The target is a cupin type-2 domain-containing protein from the leotiomyceta fungi, and the sequence used here may be just one domain of it.

Target sequence: MTSITEEQRYEPPMTQRRKLTLSSNRPRESVKLLYDHEITNAPGMSIVGLEVHYGPNGWTPPHTHSGATVVATVTRGRLLSGMNGNPPKVYGIGESFREFPGCHHTVSDNASDTEDCTFVAVIIIETEVLKKGYQILTVLDAGWE

The binder is an antibody Fv, starting from: VH: QVQLVQSGAEVKKPGSSVKVSCKASGYTFTSYSIHWVRQAPGQGLEWIGYIDPYDGDTEYNQKFKDKATITADESTNTAYMELSSLRSEDTAVYYCARLNRSFDYWGQGTLVTVSS VL: DIQMTQSPSTLSASVGDRVTITCSASSSVYYIHWYQQKPGKAPKLLIYTTSNLQSGVPARFSGSGSGTEFTLTISSLQPDDFATYYCHQNLGTSVTFGQGTKVEVK

This is the structural model for those sequences.
């Protein structure tokens, strides 16, 4: 498994191909690692910052975060986001949402087909889980790549 | 294999209540909300509300806020919907469904008949 | 609350016909989903997120549209396709279905 440096964009790893693969013409996310720290006053836990960018009509397929807590804040544009199959909501600049451990991020879509959208995800996860590599921070549902 | 299995048909008198169950299997119950949808005879689909089994959060269609109460039991992977103060117009088939961007799996439906 | 209006309410067609069903929203929505329902059965997902074909659904089904106007198309109607079709959208506390379109034998 290839390690990810701070200078490299996070790209979701391609899963082993099965007989059927889901696809979409919509642009995928661009991810930048902002930081990765062990949390001094929460031993065994790490905090990871990701900047997620969508071009117009961009999206991430349904996914989970390997038991992490996630707090996301929109920094540009408008994001359509929904958890666990709950009806999604639109978040504008400065608005935030959270994902509890085990949440299924079922909708993560740029709300615009003409403007960019960016959000920062603050991810709190067990350090031992994080050691498996950054690909565990976004685990796509079966069939997506 | 994802499956939603609902309790059997009910015949009720006006003014009474009914509790319909929806037992889920084949997936992680707390990772998907369970929605309830009704269909009156010869009519279309009407959303009632949902529960997120992870934290018990619920939302209801305004029409049903004083009619329906949705709950879930993680230990049995079962969602429930209770309908109170039944009237004849509450006669319908009631479905539970799992949402993953869309309703990808549905229960078989439970007919609730309200008659004198 | 966002109202979804389907057109037509009933459609008579023959095997082999191209069938188009429309779904109009009272205000802009992001995505709609399409379901097929046969008498006595639960609805079955056909198309999700406007244009994505659900696994196991024949390629003759397709969806398109944006904003307030969406379509479901069956390119060559088959005997198994005589059924009622519903569109659906969800956003916040607004989860709504169209009233349905019955496709029946001509």
């Amino acid at each position: 498994m290839t390690s990810i440096t701070e200078e490299q964009r996070y790209e979701p790893p391609m899963t082993q191909r099965r007989k059927l693969t889901l696809s979409s013409n919509r642009p995928r996310e661009s991810v930048k690692l902002l930081y990765d720290h062990e949390i001094t006053n929460a031993p065994g836990m790490s905090i990871v910052g990701l900047e997620v960018h969508y071009g117009p009509n961009g999206w991430t397929p349904p996914h989970t975060h390997s038991g992490a807590t996630v707090v996301a804040t929109v920094t540009r544009g408008r994001l359509l986001s929904g958890m666990n199959g709950n009806p999604p909501k639109v978040y504008g600049i400065g608005e935030s949402f959270r994902e509890f451990p085990g949440c299924h991020h079922t909708v993560s879509d740029n709300a615009s087909d003409t403007e960019d959208c960016t959000f920062v995800a603050v991810i709190i996860i067990e350090t031992e889980v994080l050691k498996k590599g950054y690909q565990i921070l976004t685990v796509l549902d079966a069939g997506w790549e | 294999q994802v499956q939603l299995v609902q309790s059997g048909a009910e015949v009720k008198k006006p003014g009474s209540s009914v509790k319909v169950s929806c037992k889920a299997s084949g997936y992680t119950f707390t990772s998907y909300s369970i929605h309830w949808v009704r269909q009156a005879p010869g009519q279309g689909l009407e959303w009632i509300g949902y529960i997120d089994p992870y934290d018990g959060d619920t939302e209801y269609n305004q029409k049903f806020k004083d009619k329906a109460t949705i709950t879930a039991d993680e230990s049995t992977n079962t969602a429930y919907m209770e309908l109170s103060s039944l009237r004849s117009e509450d006669t319908a088939v009631y479905y539970c469904a799992r949402l993953n961007r869309s309703f990808d799996y549905w229960g078989q439906g439970t007919l609730v008949t309200v008659s004198s | 609350d966002i109202q979804m209006t389907q057109s037509p309410s009933t459609l008579s067609a023959s095997v082999g016909d191209r069938v188009t069903i429309t779904c109009s929203a009272s205000s802009s929505v992001y995505y709609i989903h399409w379901y097929q329902q046969k008498p006595g059965k639960a609805p079955k997902l056909l198309i999700y997120t406007t244009s994505n074909l659900q696994s196991g659904v024949p390629a003759r089904f397709s969806g398109s549209g944006s904003g307030t106007e969406f379509t479901l198309t069956i390119s060559s109607l088959q005997p198994d396709d005589f059924a009622t079709y519903y569109c659906h959208q969800n956003l916040g506390t607004s989860v709504t279905f169209g009233q349905g379109t019955k496709v029946e034998v001509k």

The site is a patch of strands and loops. The heavy chain meets the N84–P87 loop, the stretch from F100 to H104, and a surface that includes W59, P62 and D109. The light chain lies against P87, P88 and the area around L80. Binder residues carry the prefix H: or L:, target residues carry none, and each chain is numbered sequentially rather than by an antibody scheme. Every structure and binding outcome here is a computer prediction, with no measurement behind it.

Each mutant is built on the incumbent, the best design up to that point, and compared with it.

H:D52E/H:Y54T is a large predicted loss, and the starting design remains the incumbent. Both positions are in CDR-H2. H:D52 hydrogen-bonds to N84 and N86, while the H:Y54 ring rests against F100 and P101 and bonds to the P101 backbone. The mutant cannot be placed reliably on the target, so there are no new contacts to read. Glutamate may overshoot the asparagines, and threonine lacks the ring's reach, but the pair does not separate these possibilities.

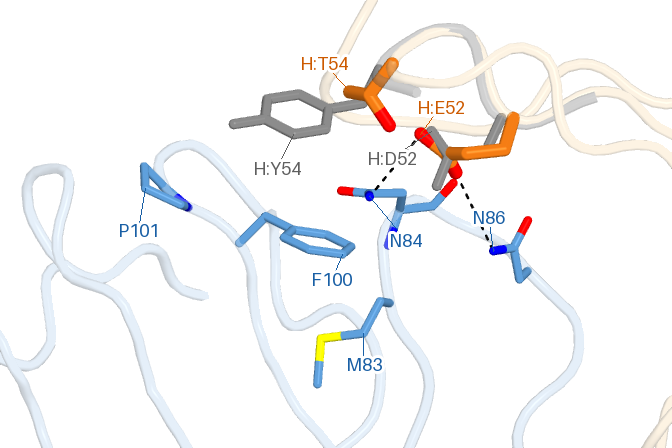
H:D52E/H:Y54T near target N84, N86, F100 and P101, with old side chains gray, new ones orange and target residues blue. Each close-up shows one of several predicted models, with close polar atoms joined by dashes; the discussion ignores those that don't recur across predictions.

With H:N100L, in CDR-H3, predicted binding is improved. The asparagine only grazes P62, H104, T106 and D141, whereas leucine settles against P62 and T106. A proline ring and a threonine methyl offer nonpolar surface, which probably suits leucine better than an amide with no hydrogen-bond partner on the target. This mutant becomes the incumbent.

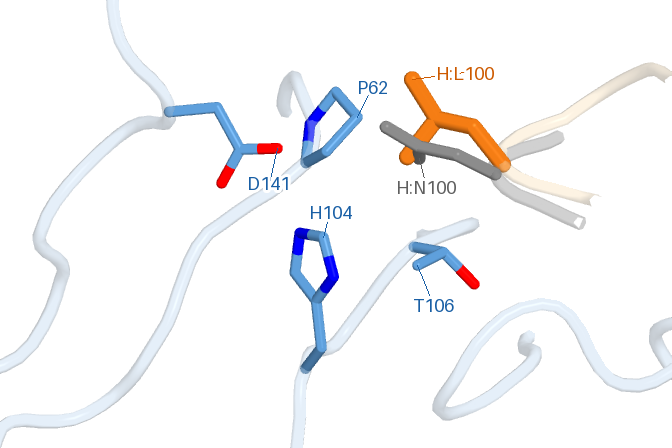
H:N100L with target P62, H104, T106 and D141.

H:L99G, one position earlier in the same loop, is a predicted gain and is carried forward too. Leucine leans on G85, while glycine merely brushes N84 and G85. Elsewhere, L:Y31 gives up its hydrogen bonds to R26 and D109, along with its packing against D109. The contacts therefore do not explain the gain. Removing the side chain might relieve crowding or let CDR-H3 bend more comfortably.

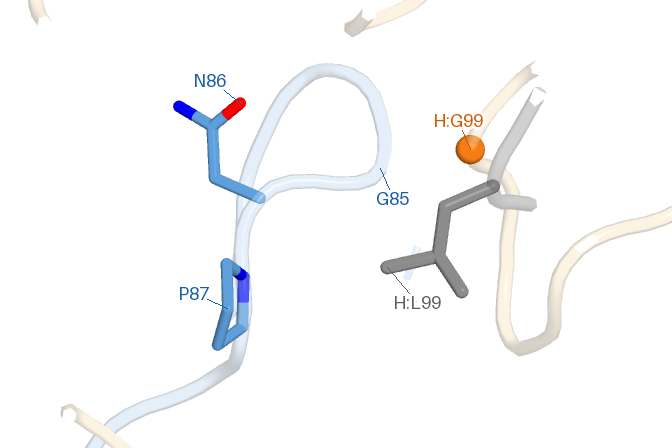
H:L99G beside target G85, N86 and P87.

L:N52E/L:N90S scores above the incumbent and replaces it. In CDR-L2, L:N52 hardly reaches S23 and S24, but the longer glutamate lies against S24 and hydrogen-bonds to it. In CDR-L3, L:N90 makes only glancing contact with P87 and P88, and the smaller serine fits against P87. H:R101 meanwhile loses its contact with V107. Each swap turns a marginal contact into a definite one, so either or both could account for the improvement.

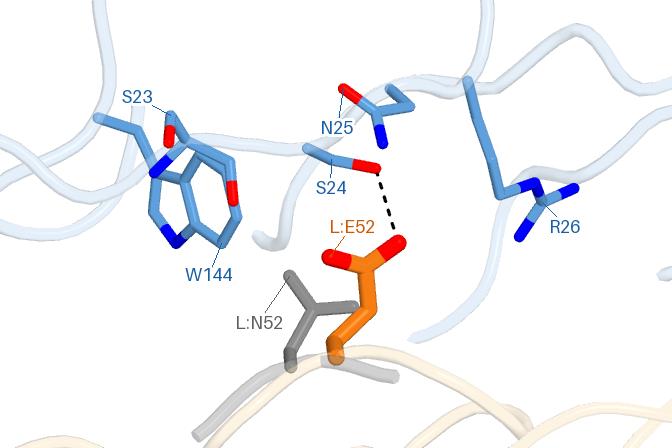
L:N52E with target S23, S24, N25, R26 and W144.

H:Y32H, in CDR-H1, is predicted to bind far more weakly and is dropped. The tyrosine lies against H104, but histidine keeps no consistent contact with the target. Being aromatic is evidently not enough here: a smaller, more polar side chain probably cannot supply the same broad packing surface.

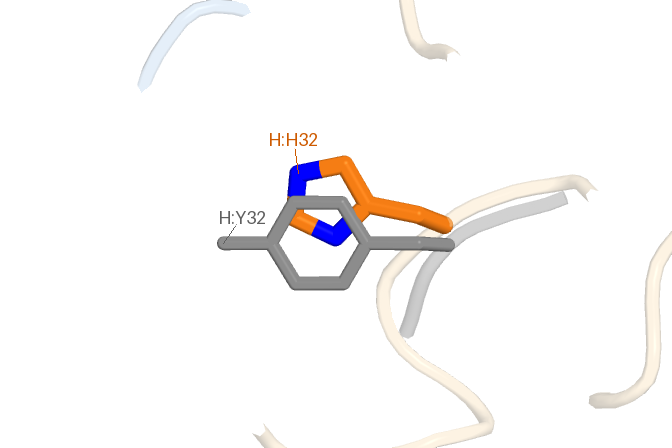
H:Y32H, with the old binder laid onto the new pose and no target residue near enough to draw.

H:Y32Q/L:G92A is a much poorer predicted binder, and the incumbent stays. Beforehand, H:Y32 contacts H104, and L:G92 in CDR-L3 shares a backbone-to-backbone hydrogen bond with P88. Afterwards there is no trustworthy bound arrangement. Losing the tyrosine could be sufficient, given the histidine result. Alanine might also disturb a backbone shape that glycine allows, but its effect is not isolated.

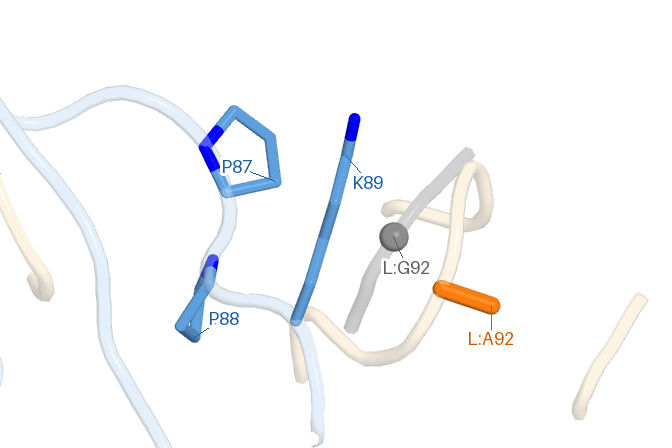
L:G92A near target P87, P88 and K89, with the mutant laid onto the earlier design's pose.

L:Y30V/L:E52D leaves predicted binding essentially unchanged, so neither swap is kept. In CDR-L1, L:Y30 hydrogen-bonds to R78 and covers L80, V90 and A111, of which valine retains only L80 and A111. Aspartate at L:52 preserves the S24 interactions and adds a salt bridge to R26, which L:T49 now also contacts. A loss at one position may offset a gain at the other, or both swaps may matter little.

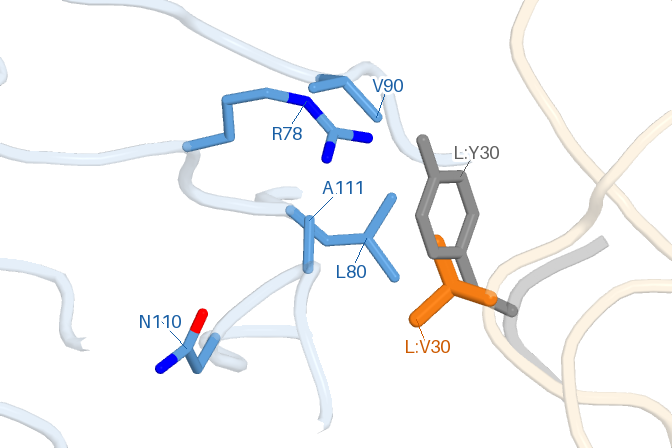
L:Y30V with target R78, L80, V90, N110 and A111.

H:T30R/H:D55I scores about level with the incumbent, which holds its place. H:T30 in CDR-H1 by now only skims N84, and arginine finds no lasting partner. H:D55 in CDR-H2 has little contact with F100, whereas isoleucine sits against its ring, and H:Y54 picks up C103. Isoleucine beside phenylalanine is a reasonable hydrophobic match, yet the extra contacts bring no net predicted benefit in this pair.

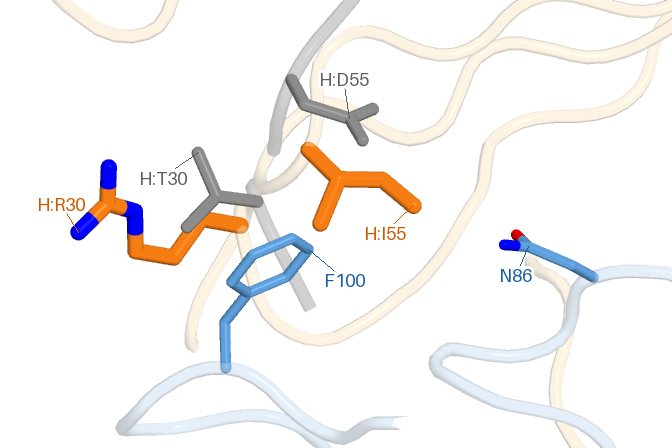
H:T30R/H:D55I near target N86 and F100.

For H:G99H/L:T49Q, predicted binding is reduced, and the pair is discarded. Histidine hydrogen-bonds to the G85 backbone, which glycine only brushes, while L:49 in CDR-L2 stays at the fringe of R26 with either side chain. The surroundings rearrange: H:S33 and H:H35 lose their bonds to the backbones of N84 and G85 respectively, and H:R101 trades P62 for V107. H:S33 gains contact with N86, and L:Y31 recovers its bond to R26. Together with the leucine result, this suggests that bulk at H:99 is unwelcome, although the light-chain swap may contribute.

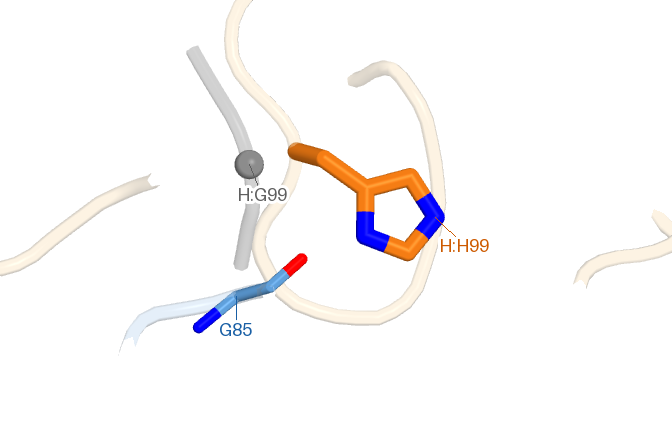
H:G99H beside target G85.

H:R101N, in CDR-H3, scores below the incumbent and is not adopted. Arginine lies along W59 and P62, hydrogen-bonds to the T106 backbone and forms a salt bridge with D109, at the price of sitting near the positive R26. Asparagine only grazes W59, P62, T106 and V107. It is probably too short to span this surface, and it has no charge to offer D109.

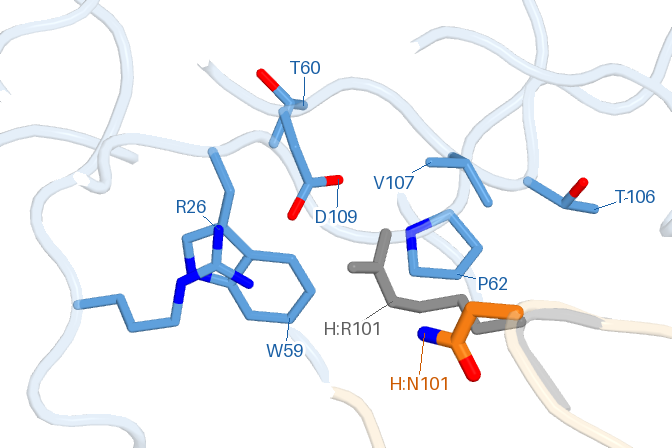
H:R101N with target R26, W59, P62, T106, V107 and D109.

H:R101M is a predicted loss, leaving arginine in place. Methionine is long and flexible and keeps the P62 contact, but the W59 packing, the T106 bond and the D109 salt bridge all disappear. Length alone does not seem to suffice. Both neutral replacements remove the like-charge pairing with R26 and still fare worse, implying that arginine's favorable interactions outweigh that repulsion.

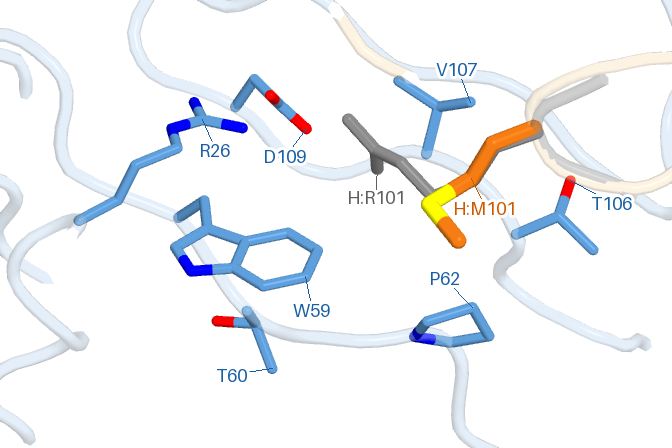
H:R101M with target R26, W59, P62, T106, V107 and D109.

H:S33G, in CDR-H1, falls far below the incumbent in predicted binding and is set aside. The serine makes a backbone-to-backbone hydrogen bond with N84 and further bonds to the backbones of N84 and G85. Glycine holds no stable contact, and the binder shifts on the target. H:D52 loses its packing against N86, L:E52 its bond to S24 and L:S90 its contact with P87. Effects across both chains suggest that this small side chain helps position the whole Fv.

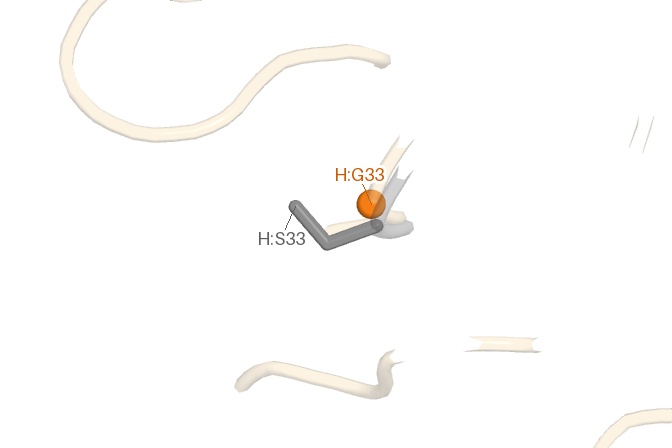
H:S33G, with the old binder laid onto the new pose and no target residue within drawing range.

H:Y54F/L:Y48K is predicted to bind much more weakly, and neither swap is retained. H:Y54 contacts F100 and P101 and bonds to the P101 backbone, while the framework residue L:Y48 only just reaches W144. The mutant yields no dependable complex. Phenylalanine keeps the ring but lacks the hydroxyl, so a lost hydrogen bond is one plausible cause. Putting a charge in the framework is another.

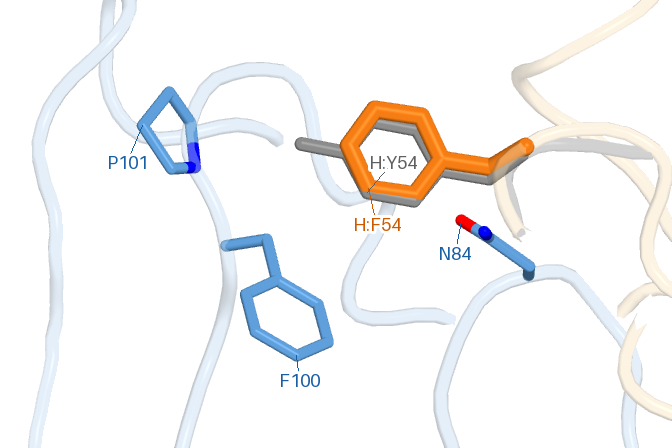
H:Y54F near target N84, F100 and P101, with the mutant laid onto the earlier design's pose.

H:Y50N/H:R101G is a large predicted loss, so the incumbent stands. H:Y50 in CDR-H2 rests on N86 and P87, and H:R101 engages W59, P62, T106 and D109. With both replaced, the binder's placement becomes uncertain. The drop exceeds that of either single swap at H:101, which could reflect the missing tyrosine, the complete removal of the arginine side chain, or both.

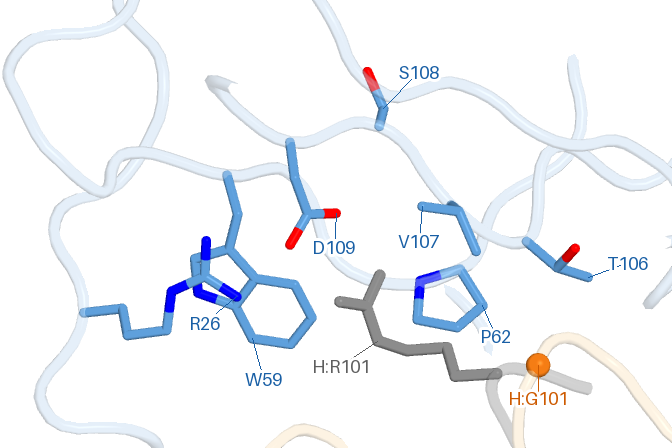
H:R101G near target R26, W59, P62, T106, V107 and D109, with the mutant laid onto the earlier design's pose.

The best design overall carries H:L99G/H:N100L/L:N52E/L:N90S. It is a far better predicted binder than the start, with a confidently modelled interface.

Final sequences: VH: QVQLVQSGAEVKKPGSSVKVSCKASGYTFTSYSIHWVRQAPGQGLEWIGYIDPYDGDTEYNQKFKDKATITADESTNTAYMELSSLRSEDTAVYYCARGLRSFDYWGQGTLVTVSS VL: DIQMTQSPSTLSASVGDRVTITCSASSSVYYIHWYQQKPGKAPKLLIYTTSELQSGVPARFSGSGSGTEFTLTISSLQPDDFATYYCHQSLGTSVTFGQGTKVEVK

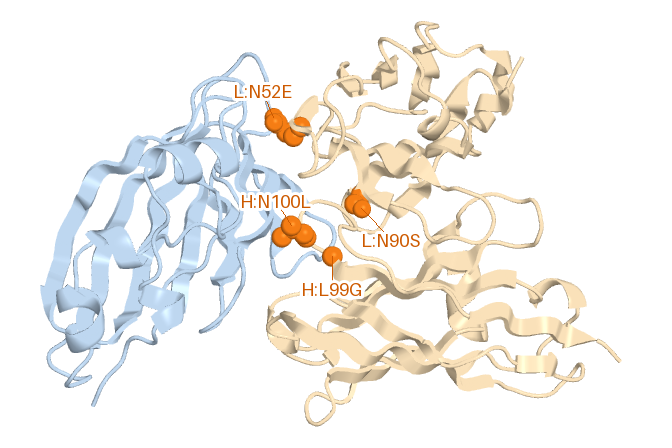
The whole final complex, with the target pale blue, the binder pale orange and side chains that differ from the start as orange spheres.

For this target, the predictions favor a close polar fit to the N84–P87 loop, with serine at H:33 supported by H:H35 and H:D52. Around it they favor tyrosine at H:32 against H104 and, on evidence from paired swaps only, tyrosines at H:50 and H:54 and glycine at L:92. In CDR-H3 they prefer glycine at H:99, a hydrophobic leucine at H:100 against P62 and T106, and arginine at H:101 reaching D109. On the light chain, an acidic L:52 near S24 and a small L:90 beside P87 are favored as a pair.

The predictions argue against bulk at H:99, a neutral residue at H:101, a smaller polar replacement for H:Y32 and removal of the H:S33 side chain. They also caution against judging a swap by added contacts alone, since a new hydrogen bond can come at the expense of existing ones.